# Interface mutations in a minibinder against a bacterial COQ9 family protein

The starting design was a 65-residue minibinder whose two helices lay against a largely helical surface of its target, a bacterial COQ9 family protein.

Target sequence: MMTKKKAEDLDALRDRIMLAVLDNVPFDGWTPKAVEHARDMLKLGQADIEAACPNGIPQLLDQMADWADRQALAHMETLDLDAMRVRDRITVAVKARLEALAPHKDAVRRSFALLPRPRYGGQVPQSVWRSADRFWIKAGDTAQDYNHYTKRGLLSGVIISTTLFWLNDSSEDHEASWKFLDRRIDNVLTMGKALGRFKPVFETAEKAASGPRKFARKLTSMAGKGSAAPASDASTAPGSEAVH

Starting design: DDDDDDDDDDKKKKKFFELFFELLFELIKSLLKILLDPDFKPDDLDKEYEKRMKEMEKAMKKINN

Predicted starting complex, target first:
Amino acid sequence: MMTKKKAEDLDALRDRIMLAVLDNVPFDGWTPKAVEHARDMLKLGQADIEAACPNGIPQLLDQMADWADRQALAHMETLDLDAMRVRDRITVAVKARLEALAPHKDAVRRSFALLPRPRYGGQVPQSVWRSADRFWIKAGDTAQDYNHYTKRGLLSGVIISTTLFWLNDSSEDHEASWKFLDRRIDNVLTMGKALGRFKPVFETAEKAASGPRKFARKLTSMAGKGSAAPASDASTAPGSEAVH
Amino acid sequence: DDDDDDDDDDKKKKKFFELFFELLFELIKSLLKILLDPDFKPDDLDKEYEKRMKEMEKAMKKINN
């Protein structure tokens, strides 16, 4: 008798585990217990968890951020982006990201209690920069100029601030959050116009990246007491994004 | 390297990005302080963000001169 088992793509398995953990976090918190319950719900063995999520809860937090980005990007693919202003493309990206997280809002809120601990909060600057980079690229930003870093920094600030506002927003359909987001995008555009006349020629990527690296380190220090930044500066260097 | 103007431009570019990200960090720090305030009001995030962005814009225009 031949038994053929359909191998689940490891990336798809990681998403299934992450989503099941999100469903358990409101009851168990971001703890090994939530992971254990998710494992049992999915009828998985511990070896499956270790293969998909070897780094535990920090990896699951990053998977949630990555998954939310992917939902936003997928939503943007259903739109006629060329018919939209760039500001509207970016607004939709951030809104779609938060709308994907909305069923899991309590899990997102509880993740904030972890941020002071270096193991959990140290990756947040890299994760947010990754989101901003993905959204600018999807919105059509292909320029490799000095605006590359300021655009990503500004949008990172928008994502952070809008998420914080959204977590405390009880308005119907989060309408207050979308108005807040619109104002933050106006701030980005106004700043972009103010910066647009300064177009220096960069001699090296390292000189252009010094500010973003400092910024990432300071954010990591706020999230974790005295932790050295993880390879946080890797998120600002060419080709440094990937595991994959 | 053969031209003093090129070296001055590089120093100005470095100061520009370092100032920009320093001010952005201060903005995020101030928003987190507001969030952690027991008397937190959502409108305080909006007002602080607007204030910080105007201050940043003014400072960046000044260094560009």

Helix 1 presented a face rich in phenylalanine and leucine, while helix 2 combined hydrophobic contacts with salt bridges. Below, residues numbered up to 65 are the binder's, and higher numbers are the target's. Each trial modified the best design so far, called the template. All structures and outcomes were predicted by a model, and none was measured.

## 1. Position 64

Mutating asparagine 64 to leucine produced no appreciable predicted change. Both side chains met target Phe198 from the end of helix 2, so the added hydrophobicity found no new partner. The template was kept.

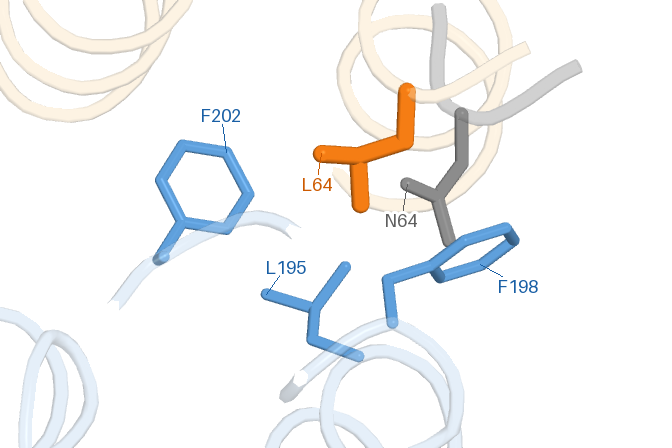
Asparagine 64 (gray) to leucine (orange), with target Leu195, Phe198 and Phe202 in blue. Here and below, any dashes link polar atoms that lie close in one sampled model; the discussion ignores those that don't recur across predictions.

## 2. Position 49

Changing tyrosine 49 to phenylalanine gave a predicted loss and was not retained. The helix 2 ring still lay against target Ser161, Arg184 and Asn187. The hydroxyl may suit these polar neighbours, although the unchanged contacts did not explain the loss.

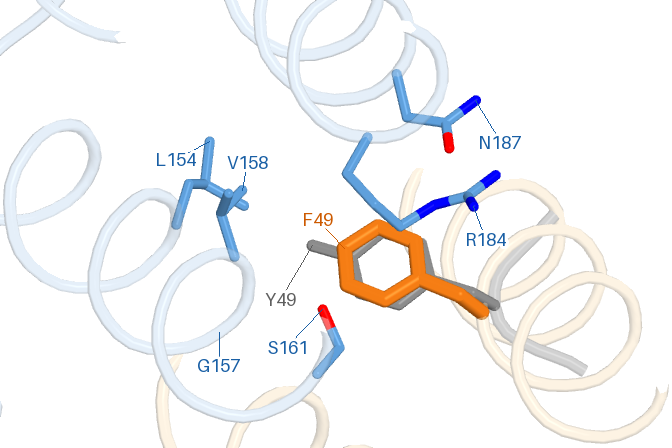
Tyrosine 49 to phenylalanine, with target Ser161, Arg184 and Asn187.

## 3. Position 46

The mutation of aspartate 46 to leucine was far inferior by the score and was discarded. On helix 2, the aspartate had touched target Phe180 and formed salt bridges with Arg183 and Arg184. The variant could not be placed reliably, plausibly because leucine cannot balance those positive charges.

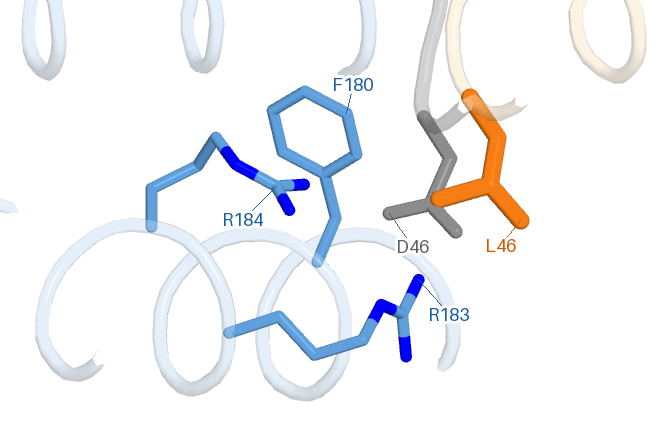
Aspartate 46 to leucine, overlaid on the template's pose, with target Phe180, Arg183 and Arg184.

## 4. Positions 20 and 50

Together, phenylalanine 20 to tyrosine and glutamate 50 to glycine caused a large predicted loss, so the template stood. Phe20 on helix 1 had contacted target Thr150, Leu154 and Leu195, while Glu50 on helix 2 had paired with Arg184 and hydrogen-bonded to Asn187. The variant's placement was uncertain, and the mutations' effects could not be separated.

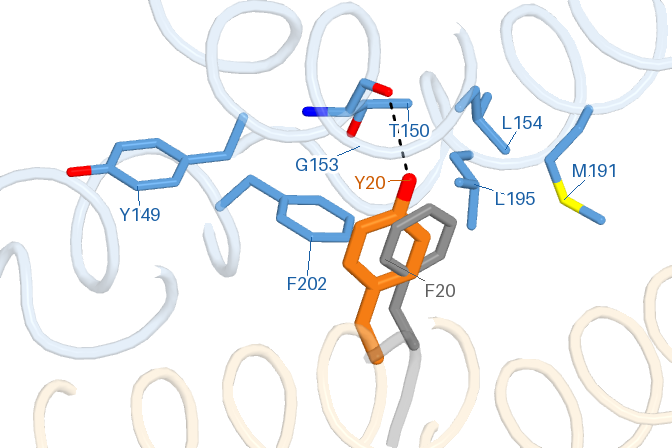
Phenylalanine 20 to tyrosine, with target Thr150, Leu154 and Leu195.

## 5. Positions 20 and 49

Changing phenylalanine 20 to asparagine and tyrosine 49 to glutamine made the design far less likely to bind, by the model. No dependable arrangement emerged, and neither mutation was kept. Smaller amides may have failed to replace the rings against target Leu154 and Leu195 at one site, or Ser161 and Arg184 at the other.

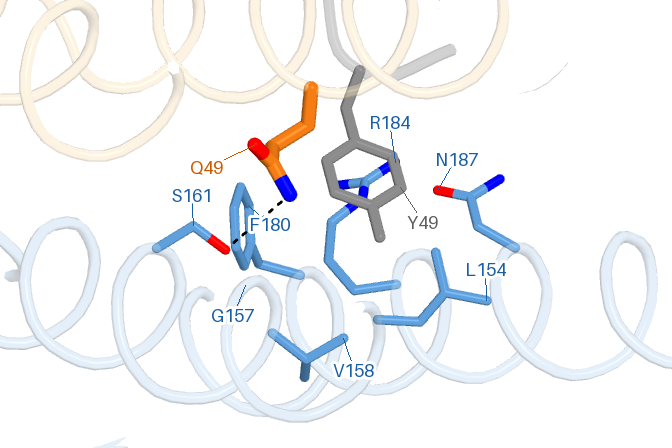
Tyrosine 49 to glutamine, with target Ser161, Arg184 and Asn187.

## 6. Position 50

Glutamate 50 to isoleucine was inferior by the score and was dropped. Isoleucine only grazed target Arg184 and Asn187, where glutamate had made a salt bridge and a hydrogen bond. Losing those polar interactions probably accounted for the decline.

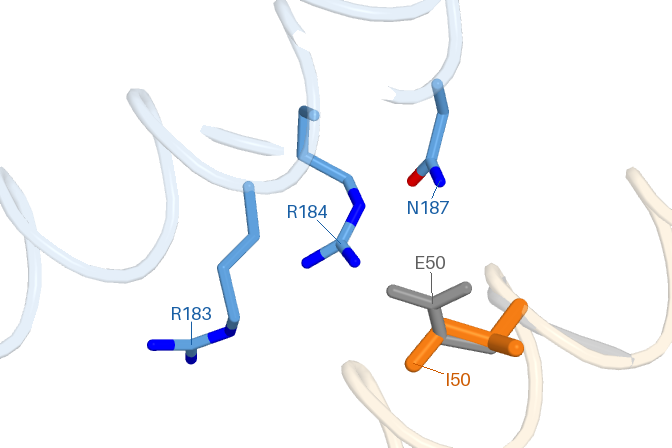
Glutamate 50 to isoleucine, with target Arg183, Arg184 and Asn187.

## 7. Positions 16 and 60

Combining phenylalanine 16 to leucine with methionine 60 to valine brought a predicted loss, leaving the template unchanged. From their separate helices, both positions still reached target Leu195, and Val60 added Ala194. However, the binder moved, gaining some contacts while Phe21 lost target Trp129 and Glu50 lost its hydrogen bond to Asn187. Neither mutation was tested alone.

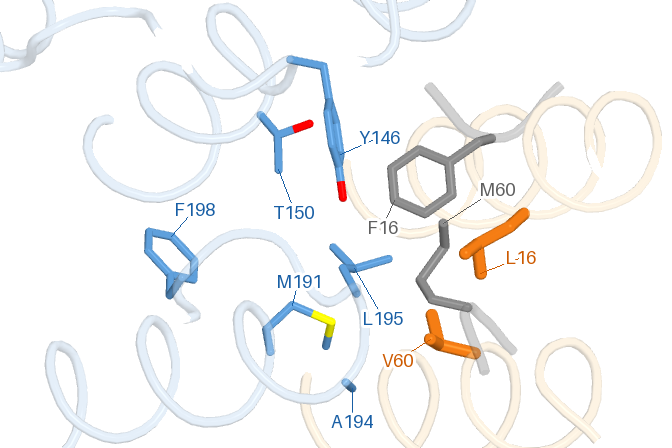
Phenylalanine 16 to leucine and methionine 60 to valine, with target Ala194 and Leu195.

## 8. Position 20

On its own, phenylalanine 20 to leucine produced a large predicted loss and was rejected. Leucine retained target Thr150 but not Leu154 or Leu195, and binder Phe17 lost its contact with Thr150. Hydrophobicity was apparently insufficient without the ring's reach.

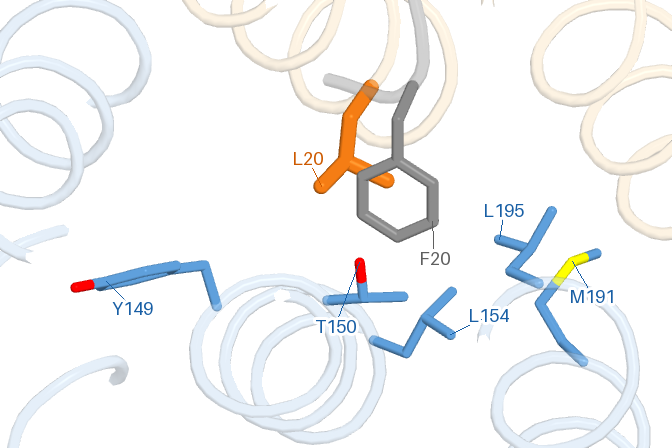
Phenylalanine 20 to leucine, with target Thr150, Leu154 and Leu195.

## 9. Position 56

Methionine 56 to valine proved far inferior by the score and was not adopted. This helix 2 position still touched target Met191, although neighbouring Glu57 lost Ala194. These small differences did not explain so large a decline; valine's shorter reach and lower helix propensity may have contributed.

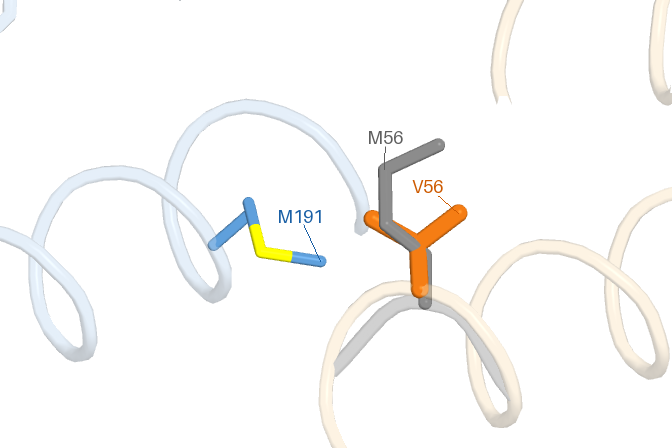
Methionine 56 to valine, with target Met191.

## 10. Positions 24 and 46

Mutating leucine 24 to tyrosine and aspartate 46 to tyrosine left the design much less likely to bind, by the model. Its position on the target was unresolved, and the template was retained. Tyrosine may have crowded the helix 1 site against target Gly153 and Phe215, but removing the Asp46 salt bridges could have sufficed, as trial 3 suggested.

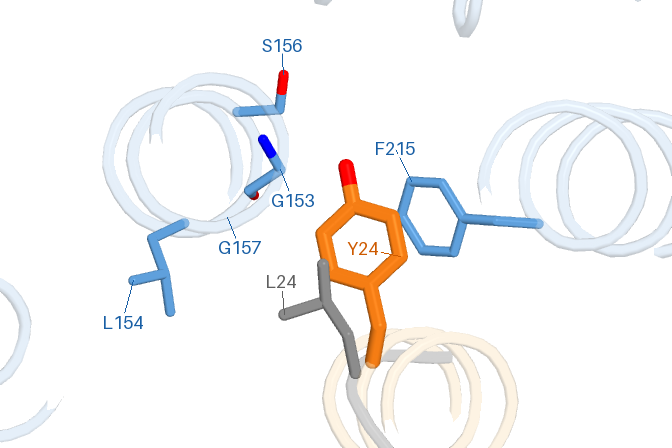
Leucine 24 to tyrosine, overlaid on the template's pose, with target Gly153 and Phe215.

## 11. Positions 24 and 50

Leucine 24 to valine, paired with glutamate 50 to leucine, gave a large predicted loss, and both were discarded. The binder settled differently: position 24 exchanged target Gly153 and Phe215 for Pro125 and Ile160, and Phe16 left Leu195 for Trp129 and Tyr149. Leu50 touched Asn187 without glutamate's polar bonds. Either mutation could have contributed.

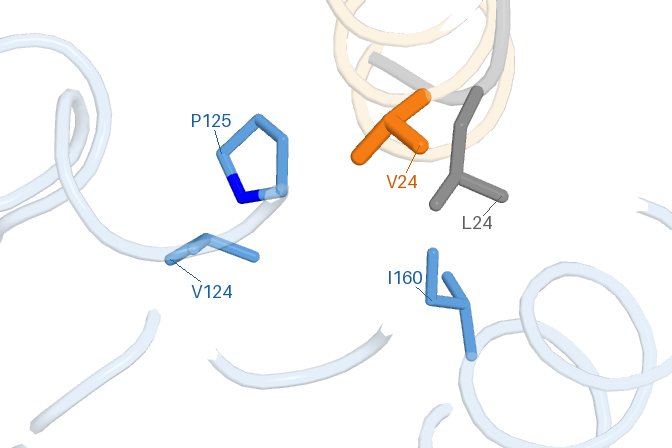
Leucine 24 to valine, with the old binder overlaid on the new pose beside target Val124, Pro125 and Ile160.

## 12. Positions 25 and 53

The pair phenylalanine 25 to alanine and methionine 53 to glutamate was far inferior by the score and was set aside. Phe25 on helix 1 had covered target Phe215, Lys218, Leu219 and Met222; Met53 on helix 2 had met Leu154, Asn187 and Met191. The variant lacked a trustworthy placement, perhaps from losing the ring, putting a charge among mostly nonpolar neighbours, or both.

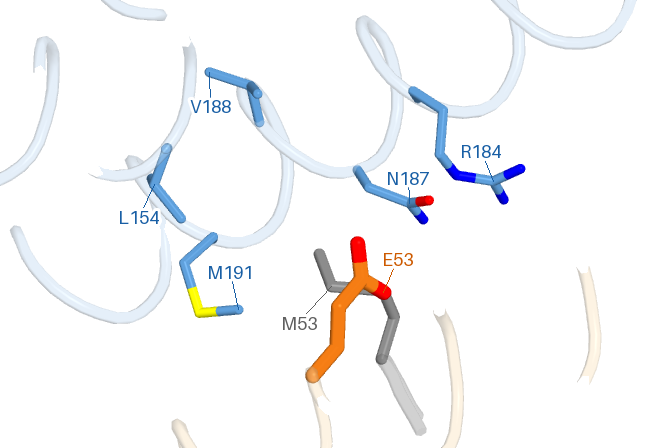
Methionine 53 to glutamate, with target Leu154, Asn187 and Met191.

## 13. Position 28

Isoleucine 28 to tryptophan was about level by the score, so the template remained. The larger helix 1 side chain kept target Phe215 and Leu219 and traded Ile160 for Pro125, Val128, Ser156 and Gly157. Binder Leu35 and Leu36 also gained contacts, but losses at Phe21, Tyr49 and Glu57 may have offset them.

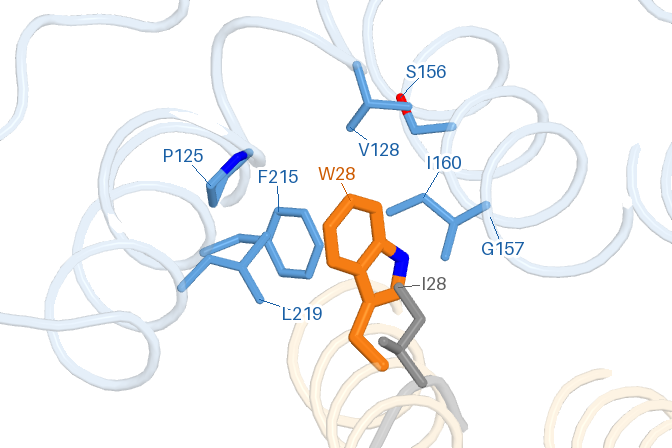
Isoleucine 28 to tryptophan, with target Pro125, Val128, Ile160, Phe215 and Leu219.

## 14. Position 21

With phenylalanine 21 changed to leucine, the design was far less likely to bind, by the model. The helix 1 ring had spanned target Trp129, Tyr149, Gly153, Gly211, Pro212 and Phe215. In the repositioned binder, leucine reached only Phe215 and Lys218, suggesting that it could not fill this aromatic pocket. Phenylalanine was retained.

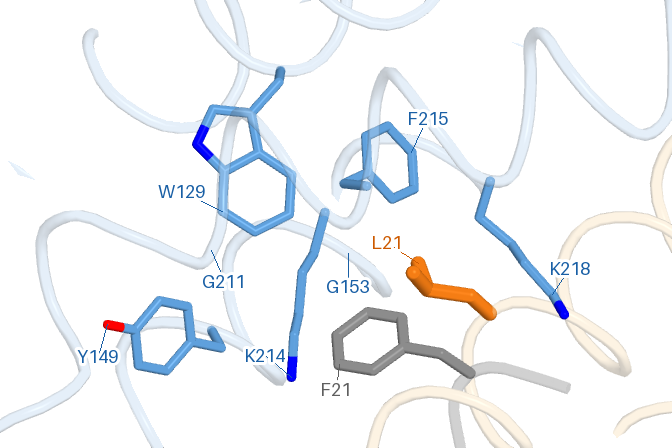
Phenylalanine 21 to leucine, with target Trp129, Tyr149, Phe215 and Lys218.

## 15. Position 13

Lysine 13 to phenylalanine brought neither a clear predicted gain nor a loss and was not carried forward. On helix 1, lysine had touched target Val201 and Phe202 and hydrogen-bonded to the Val201 backbone. Phenylalanine instead rested against Lys207 and Ala208, apparently an even exchange.

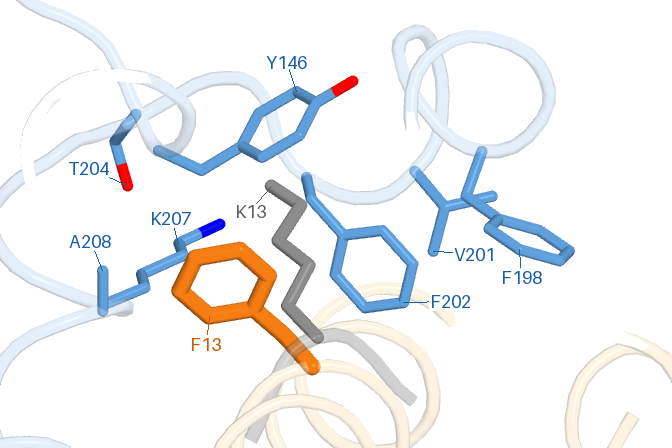
Lysine 13 to phenylalanine, with target Val201, Phe202, Lys207 and Ala208.

## 16. Position 42

Proline 42 to asparagine yielded a predicted gain, and this variant became the template. At the start of helix 2, proline had simply touched target Phe165. Asparagine contacted both Phe165 and Asn168 and hydrogen-bonded to their backbones, which proline cannot do, and this plausibly explained the gain. The binder also moved, with Lys61 replacing Glu57 against target Ala194.

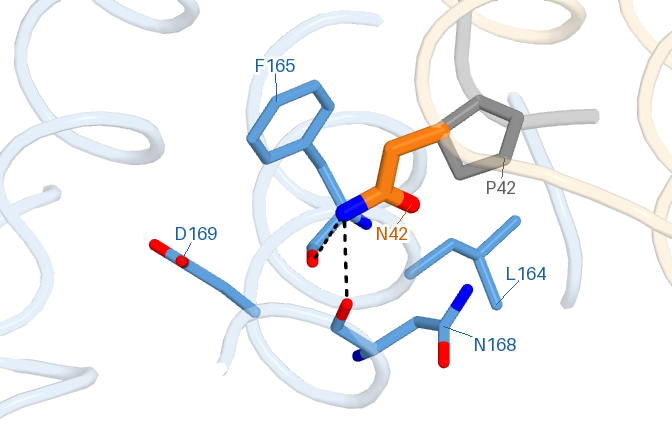
Proline 42 to asparagine, with target Phe165 and Asn168.

## 17. Positions 32 and 35

Adding leucine 32 to phenylalanine and leucine 35 to tyrosine made the design superior by the score, and both helix 1 mutations were kept. Leu32 had lacked a consistent partner in the template, whereas Phe32 reached target Phe112, Leu115 and Ile160. Tyr35 kept Leu164 and added Leu167, while binder Leu45 lost Phe180. The rings probably covered this hydrophobic patch more fully, though their individual contributions were unknown.

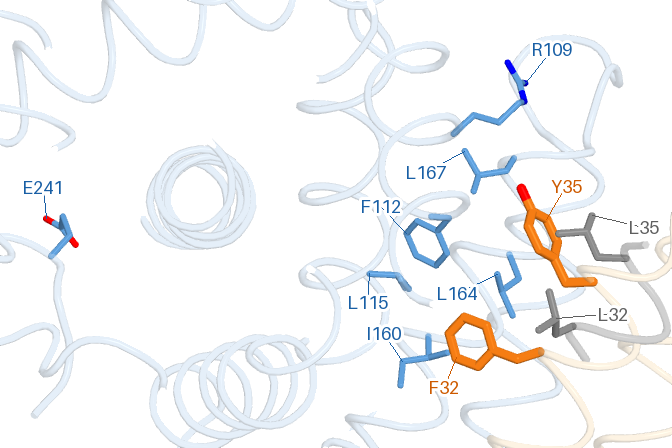
Leucine 32 to phenylalanine and leucine 35 to tyrosine, with target Phe112, Leu115, Ile160, Leu164 and Leu167.

## Final design and target preferences

The best design carried Phe32, Tyr35 and Asn42. It was far superior to the starting design by the score, and its interface was predicted with confidence.

Final design: DDDDDDDDDDKKKKKFFELFFELLFELIKSLFKIYLDPDFKNDDLDKEYEKRMKEMEKAMKKINN

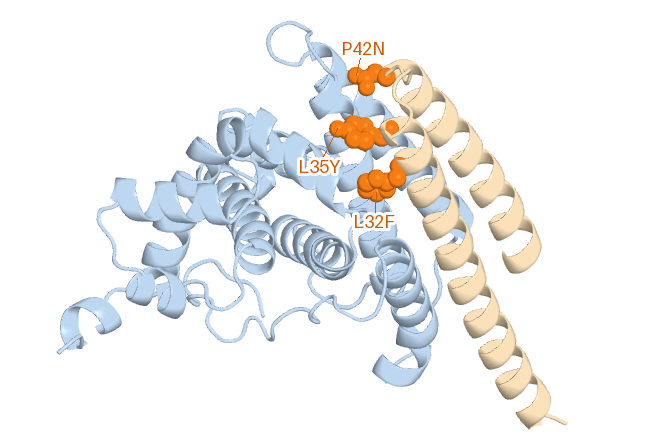
The final complex, with the target pale blue, the binder pale orange and the mutated side chains as orange spheres.

On helix 1, the predictions favored aromatic rings against hydrophobic target surfaces: Phe20 beside Leu154 and Leu195, Phe21 among Trp129, Tyr149 and Phe215, and Phe32 together with Tyr35. On helix 2, they favored Asn42 for backbone hydrogen bonds, acidic residues at 46 and 50 opposite the target's arginines, tyrosine at 49 and methionine at 56. Phe16, Leu24, Phe25, Met53 and Met60 also lined the interface, but were mutated only in pairs, leaving their individual importance uncertain. Positions 13, 28 and 64 tolerated the hydrophobic replacements tried, without benefit.

The predictions disfavored shrinking Phe20 or Phe21 to leucine, shortening Met56 to valine, removing the Tyr49 hydroxyl, and replacing Asp46 or Glu50 with hydrophobic side chains.